Nanobody variants against a Herpetosiphon DUF6915 protein

The target is a DUF6915 domain-containing protein from Herpetosiphon: MSHPYYHARSAAQRWGGVWQDYWPIEHWFDSSKSYCIDPRHRMLLHQPYGIELCLEIFGELWQRPSDHQTVPTELIAIQHIQEDFAGTVPSLEQWFDHTTTPAWLRPSTAIAAMCVERFVGNQADYHSFETWFNRPQRYGDDPRYKLLVLNTFAAFLCEQTLGIVWQRPSDAKQIPTRIIAEAIINRMCGGYIPAPLEILKFTPVKPWMSQGAKALSRQFAEALG

The starting nanobody, numbered sequentially along its chain, is: EVQLVESGGGLVQPGGSLTLSCAASGFTSSNPMDAWYRQAPGKKRELVAGIYRFIPPYYMDSVKGRFTISRDNAKNSVYLQMNSLRAEDTAVYYCARRDLGPRRSPSAYSSWGQGTLVTVSS

Predicted complex (target, then binder):
């Protein structure tokens, strides 16, 4: 099991600064572990969609807190994933291979219409939620990719990207982002909001999902040598 | 625009404690990353500790175990509890805020307070 500390030390050795400079990004990539200790927790972020979210949350250029020098955020994100998967970034197609479709899944792209039905306003008000909840489909036509946004960890990520409190454009009303996100998830999941384990159980555990974690510790020690 | 005002600095003996406060204004919907920095006379400004709502706080090695950073979202305030103070902790302490959240320009910069002086002396 890879500890984000080792990723942070590896990044500091490669791009400079101190490991604390990288802790926010490196810890974030492994934050899904608090919802699921199974190696499949990495399905939630360790792929191209997760890299896109990282750039959205932390910016395209990461300014190191210790010295204010910059590192492209994408390089930090790619290296984290490559260290976990023997030099590769698994695709969504690879992660979803042999994933069965939950019977309760009701995928939809009409997110803004759902929001207007429940929360009033106009469809333009909810464009940001429509973009957010449709983002996995940018990586393929597979409706199972919606599972990445249809769980309680996704609600957490939605707060990180759209803010904890969202202001409705048409009337400036402030609404907790989680209320809207969970209503969307509830609608597409048959009346409840799955925990990450409830969506991950549909994907079989594969040997490659746990390779590389111990190699990072050894790789870092050898590079210090 | 975010405004940051530090307070709580002063003179304290070695081994003593102080709590620094940083009051922020103008924030309602962003996900700030806040930090404390310090600058001793003739030295470069250095990071002390950082806090972000969704991640455990982090500390530079020189203060880990002695200092604790915290945030009160209702008061829009950040704190630094400093225990077991040493002469080398003498510095002007600054709080800084970097907004994180919906896609930001790479050129976005932190907001800084004006600083509060901490002197550790017998």
């Amino acid at each position: 099991m890879s500890h984000p500390y080792y990723h942070a030390r590896s990044a500091a050795q490669r791009w400079g600064g101190v490991w604390q400079d990288y802790w926010p990004i490196e810890h974030w990539f492994d934050s899904s572990k608090s919802y699921c200790i199974d190696p499949r927790h990495r399905m939630l972020l360790h792929q191209p969609y997760g890299i896109e979210l990282c750039l959205e949350i932390f910016g395209e250029l990461w300014q190191r807190p210790s010295d204010h020098q910059t590192v492209p955020t994408e390089l930090i994100a790619i290296q984290h994933i490559q260290e976990d998967f023997a030099g590769t970034v698994p695709s969504l197609e690879q992660w979803f291979d042999h994933t069965t479709t939950p019977a309760w899944l009701r995928p939809s792209t009409a997110i803004a219409a759902m929001c207007v039905e429940r929360f009033v306003g106009n469809q333009a008000d909810y464009h940001s939620f429509e973009t957010w909840f449709n983002r996995p489909q940018r990586y393929g036509d597979d409706p199972r990719y919606k599972l990445l946004v249809l769980n309680t960890f996704a609600a957490f990520l939605c707060e990180q990207t759209l803010g904890i409190v969202w202001q409705r454009p048409s009337d400036a009303k402030q609404i907790p982002t989680r209320i809207i996100a969970e209503a969307i998830i509830n609608r597409m999941c048959g009346g409840y909001i799955p925990a990450p384990l409830e969506i991950l159980k549909f994907t079989p555990v594969k040997p490659w999902m746990s390779q590389g974690a111990k190699a990072l510790s050894r790789q870092f020690a050898e590079a210090l040598g | 625009e975010v405004q940051l005002v530090e307070s709580g600095g002063g003179l304290v003996q070695p081994g003593g404690s102080l709590t620094l406060s940083c009051a922020a204004s103008g924030f309602t919907s962003s996900n700030p990353m806040d930090a404390w920095y310090r600058q001793a006379p003739g030295k470069k400004r250095e990071l002390v500790a950082g806090i972000y709502r969704f991640i455990p706080p982090y500390y530079m090695d020189s203060v880990k175990g002695r200092f604790t950073i915290s945030r009160d979202n209702a008061k829009n305030s950040v704190y630094l509890q400093m225990n077991s103070l040493r002469a080398e902790d003498t510095a002007v302490y600054y709080c800084a805020r970097r907004d994180l959240g919906p896609r930001r320009s790479p050129s976005a910069y932190s907001s800084w307070g004006q600083g509060t002086l901490v002197t550790v002396s017998s």

All structures and binding effects here are model predictions, and experiments might show otherwise.

Round 1 substitutes A to P at position 108 in CDR3, where the alanine has no lasting contact with the target. Predicted binding is stronger, and the variant becomes the parent sequence. The proline only grazes target Q63, and binder R98 stops resting against target W62. The contacts do not explain the gain, but proline may stiffen the loop in a useful shape.

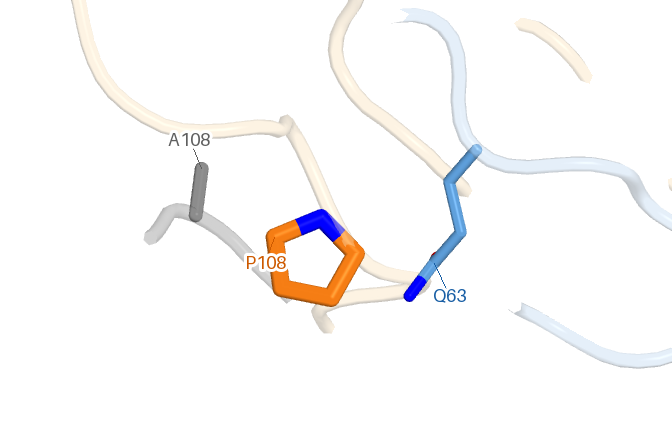
A to P at position 108 beside target Q63, with the old side chain gray, the new one orange and target residues blue. The close-ups each come from a single predicted structure, whose polar contacts are dashed; the text counts only contacts that most of the models share.

Round 2 tries P to G at position 102, a CDR3 residue lying against target E56. The substitution is predicted to be tolerated, with no real gain, so the parent sequence stays. Glycine makes a backbone-to-backbone hydrogen bond with target E56, and binder R98 regains target W62. These contacts may simply offset the lost proline packing.

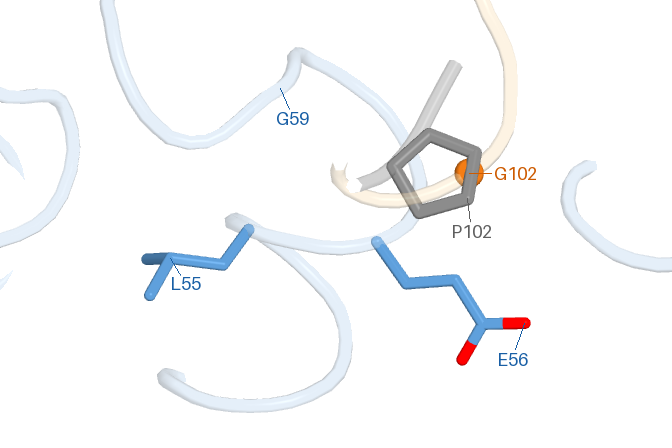
P to G at position 102, with target L55, E56 and G59.

Round 3 combines S to G at position 29 in CDR1, F to G at position 54 in CDR2 and Y to K at position 109 in CDR3. The serine has no stable contact, the phenylalanine sits against target F156, Q160 and I164, and the tyrosine brushes target Q63, P65 and H68. The set is expected to enhance affinity, and all three are carried forward.

Binder G29 now lies lightly against target G163, I164 and V165, binder G54 skims target H27 and F156, and the lysine has no regular partner. Binder R53 gains packing with target F156 and a salt bridge to target E159, while binder N31 settles against target Q160 and binder I55 leaves target P24. Removing the phenyl ring may make room for the neighboring arginine, though no substitution can be credited alone.

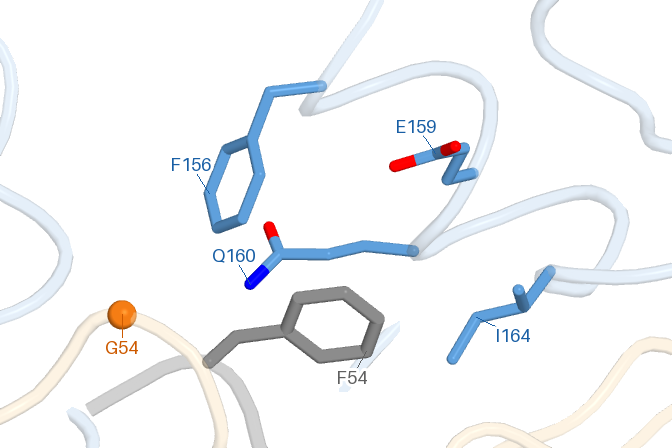
F to G at position 54, with target F156, E159, Q160 and I164.

Round 4 makes Y to F at position 58 in CDR2, with R to G at position 104 and S to L at position 105 in CDR3. Of the old residues, only the tyrosine engages the target, at Q20, W23 and P24. By the model, this variant is less likely to bind, and it is dropped. Phenylalanine keeps the same packing, and the other two positions remain unengaged. However, binder M33 loses target P24, and binder P106 and S107 lose hydrogen bonds to the backbone of target E60 and L61. A disturbed CDR3 is plausible, but the missing hydroxyl could also matter.

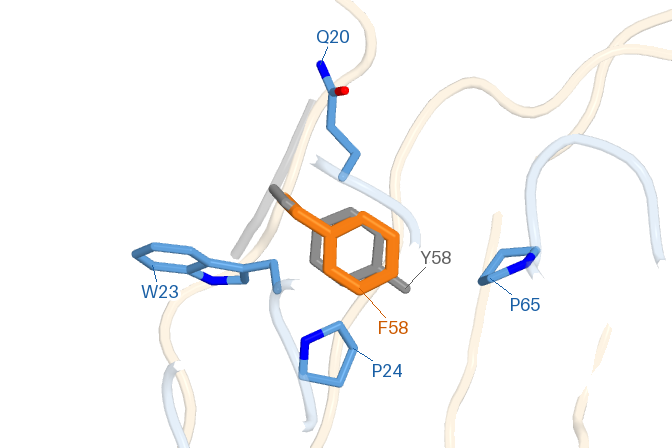
Y to F at position 58, with target Q20, W23, P24 and P65.

Round 5 tests G to L at position 29, where glycine just reaches target G163, I164 and V165. Predicted binding is much weaker, so glycine stays. The model cannot place this variant reliably. Leucine probably needs more room than this close approach to the target allows.

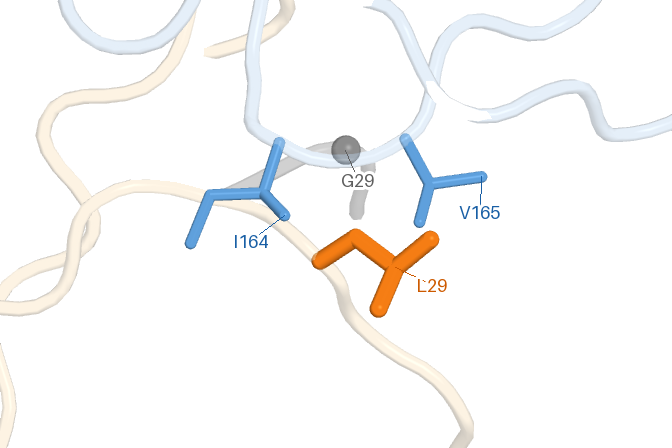
G to L at position 29, with target I164 and V165.

Round 6 brings together P to Y at position 56 in CDR2, R to L at position 98 in CDR3 and P to S at position 102. Binder P56 lies against target W23 and H27, and its backbone hydrogen-bonds to that tryptophan. Binder R98 hydrogen-bonds to the backbone of target Q63, and binder P102 now rests on target L162. The combination is predicted to be severely damaging and is discarded. No dependable structure emerges. Leucine cannot replace arginine's hydrogen bond and tyrosine may crowd the target helix, but the effects cannot be separated.

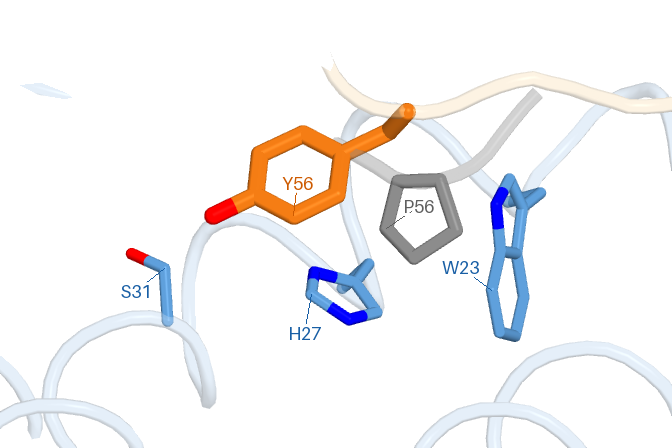
P to Y at position 56, with target W23, H27 and S31.

Round 7 substitutes Y to R at position 58, replacing the ring that covers target Q20, W23 and P24. This is expected to reduce affinity greatly, and the parent sequence is retained. The binding geometry becomes uncertain. A flexible, charged chain is probably a poor substitute for a flat ring against tryptophan and proline.

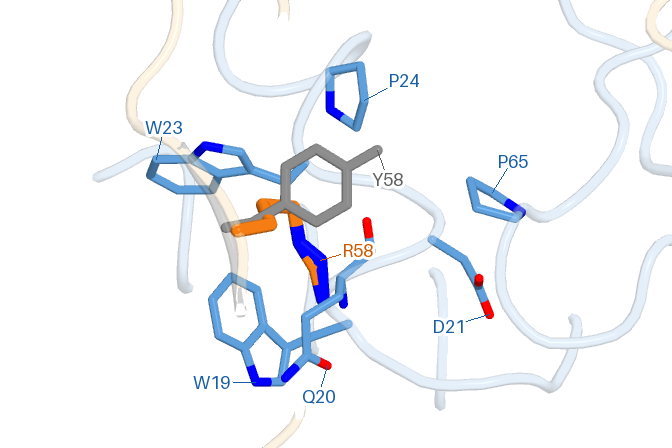
Y to R at position 58, with target residues including Q20, W23 and P24.

Round 8 changes P to Q at position 57, a CDR2 residue in slight contact with target W23. The variant is far less likely to bind, by the model, and is set aside. With no trustworthy complex to inspect, one inference is that this proline matters mainly by holding its neighbors in place.

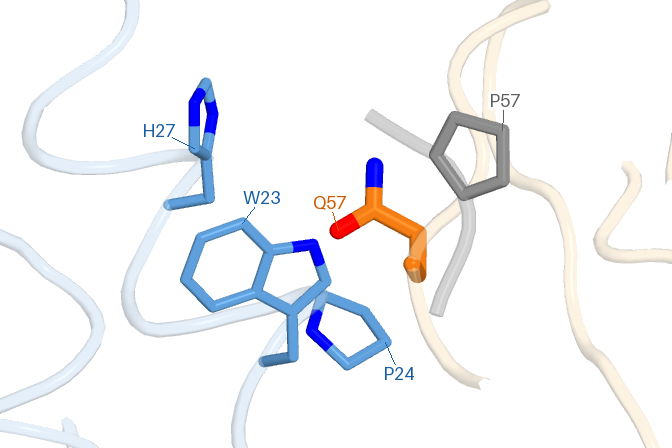
P to Q at position 57, with target W23, P24 and H27.

Round 9 tries Y to S at position 58, another replacement for the ring on target Q20, W23 and P24. Predicted binding is far weaker, and tyrosine is kept. Serine finds no lasting partner and the nanobody shifts, with binder L47 losing target S66 and binder M60 losing target V18 and Q20. The ring appears to anchor the nearby framework contacts as well as its own.

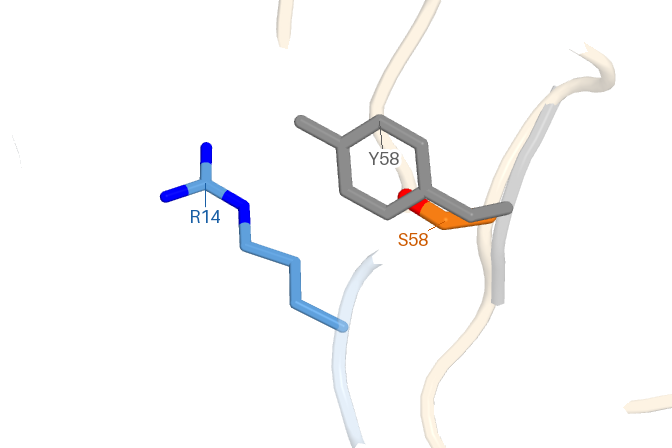
Y to S at position 58, with target R14.

Round 10 combines G to N at position 54, P to Y at position 102 and R to S at position 104. The glycine grazes target H27 and F156, the proline meets target L162, and the arginine has no stable contact. Together they are expected to reduce affinity sharply, and none is kept. The model settles on no clear arrangement. Added bulk at binder position 54 or 102 could be responsible, though neither is isolated here.

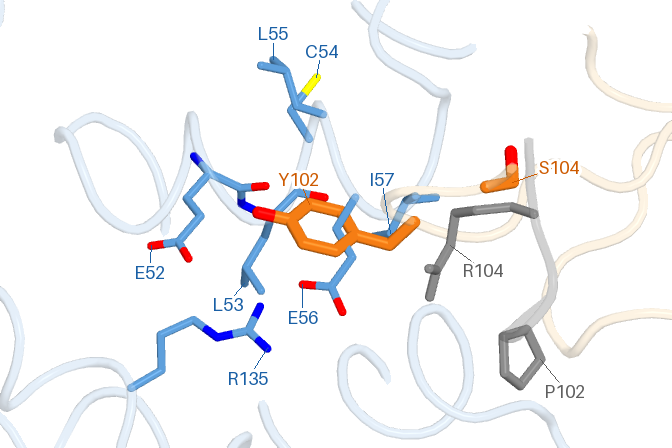
P to Y at position 102 and R to S at position 104, with target E52 through I57 and R135.

Round 11 applies P to G at position 102 to the current parent sequence, where the proline leans on target L162. The substitution is predicted to be advantageous and is carried forward. Glycine forms a backbone-to-backbone hydrogen bond with target T161, and binder I55 returns to target P24. The same substitution was neutral in round 2, so the round 3 changes may have positioned the loop to benefit from glycine's flexibility.

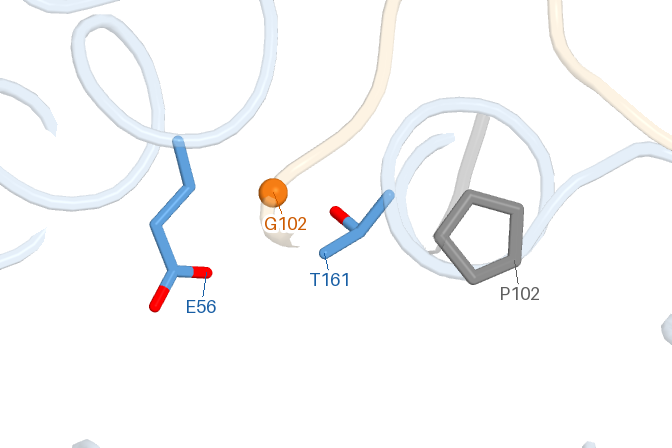
P to G at position 102, with target E56 and T161.

Round 12 tests P to E at position 56, where proline sits against target W23 and H27 with a backbone hydrogen bond to the former. Predicted binding is essentially unchanged, and the parent sequence stays. Glutamate preserves these contacts and adds a backbone hydrogen bond to target H27, while binder R53 gains one to target Q160. The extra bonds may be balanced by lost rigidity.

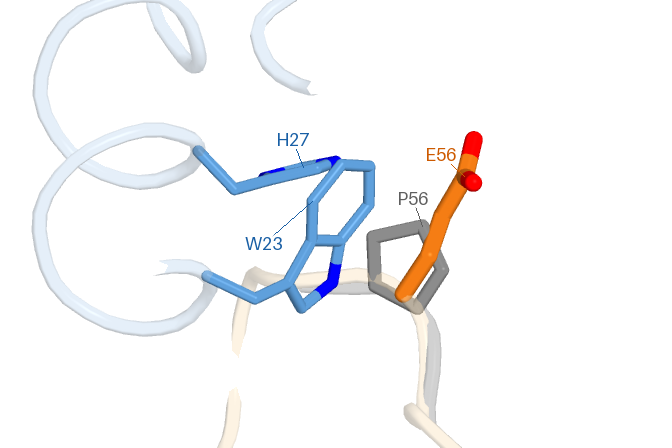
P to E at position 56, with target W23 and H27.

Round 13 makes G to L at position 54, where glycine only skims target H27 and F156. By the model, the variant is less likely to bind, so it is not adopted. Leucine does pack against target F156, so the contacts do not account for the decline. The loop may prefer glycine's small size or backbone freedom.

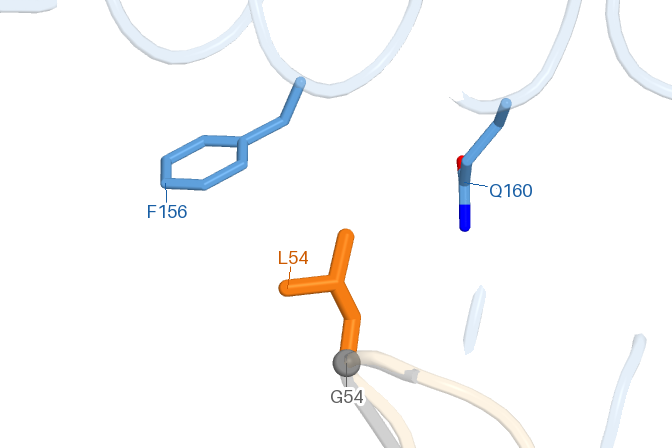
G to L at position 54, with target F156 and Q160.

Round 14 substitutes R to S at position 103 in CDR3. This arginine pairs with target E60 in the starting design but has no regular partner in the parent sequence. The substitution is predicted to be tolerated without benefit and is left out. Serine is likewise unengaged, and binder F27 loses its contact with target Q174. The side chain at position 103 seems to contribute little here.

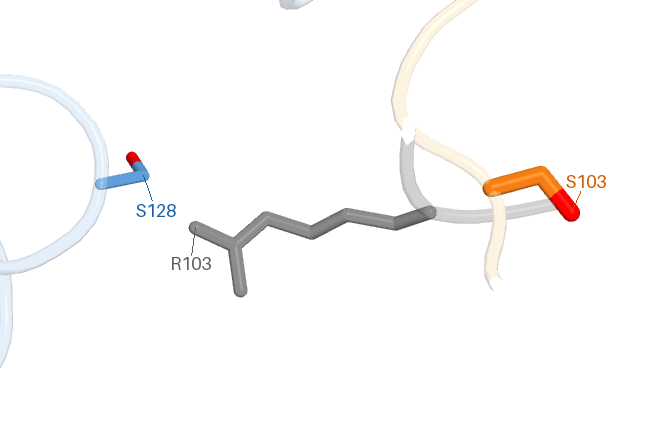
R to S at position 103, with target S128.

Round 15 tries L to P at position 100, a CDR3 residue nestled against target I57 and F58. It is predicted to be highly damaging, and leucine remains. The model yields no reliable complex. Proline shortens the hydrophobic reach and restricts the backbone, which may also upset the adjacent hydrogen bonds.

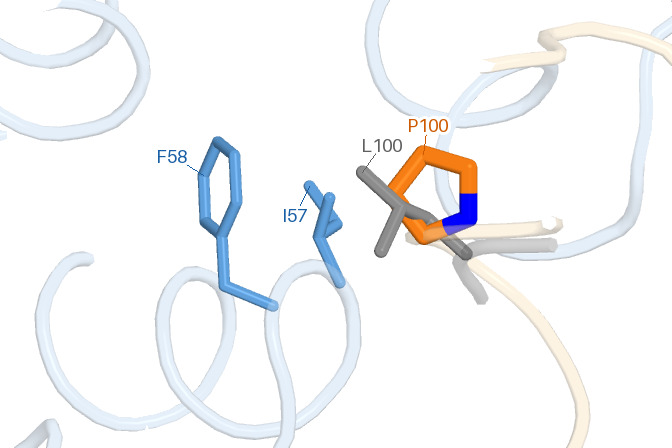
L to P at position 100, with target I57 and F58.

Round 16 changes Y to F at position 52 in CDR2, where tyrosine lies against target F58 and hydrogen-bonds to target Q160. The variant is about as likely to bind, by the model, and the parent sequence stands. Phenylalanine keeps the packing but loses the hydrogen bond, and binder I55 slips off target P24. The ring apparently matters more than its hydroxyl.

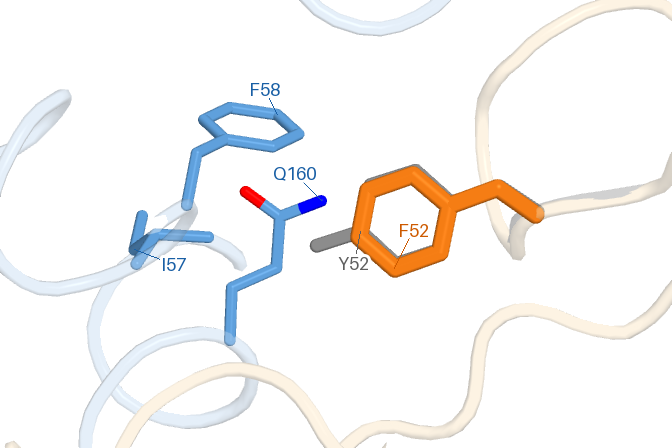
Y to F at position 52, with target I57, F58 and Q160.

The best design comes from round 11, and its predicted binding is far stronger than that of the start. It carries S to G at position 29, F to G at position 54, P to G at position 102, A to P at position 108 and Y to K at position 109: EVQLVESGGGLVQPGGSLTLSCAASGFTGSNPMDAWYRQAPGKKRELVAGIYRGIPPYYMDSVKGRFTISRDNAKNSVYLQMNSLRAEDTAVYYCARRDLGGRRSPSPKSSWGQGTLVTVSS

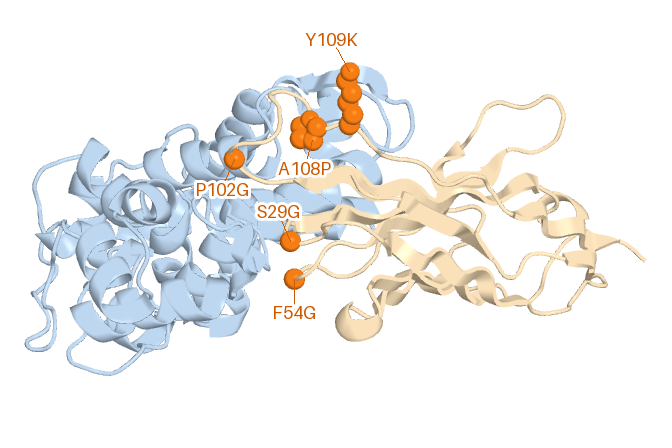
The whole final complex, with the target pale blue, the binder pale orange and the side chains that differ from the start as orange spheres.

Against this target, the predictions favor aromatic and hydrophobic anchors combined with close backbone contact. The anchors are binder Y58 on target Q20, W23 and P24, binder L100 on target I57 and F58, and tyrosine or phenylalanine at binder position 52, also on target F58. In the modelled complex, binder G29, G101, G102 and P106 pair their backbones with the target's, binder R98 and S107 also hydrogen-bond to its backbone, and binder R53 forms a salt bridge with target E159.

Within the binder, the predictions also favor glycine at positions 29, 54 and 102 and proline at 57 and 108, while allowing glutamate at 56 and serine at 103. They argue against bulky replacements for those glycines, a small or charged residue at 58, glutamine at 57 and proline at 100.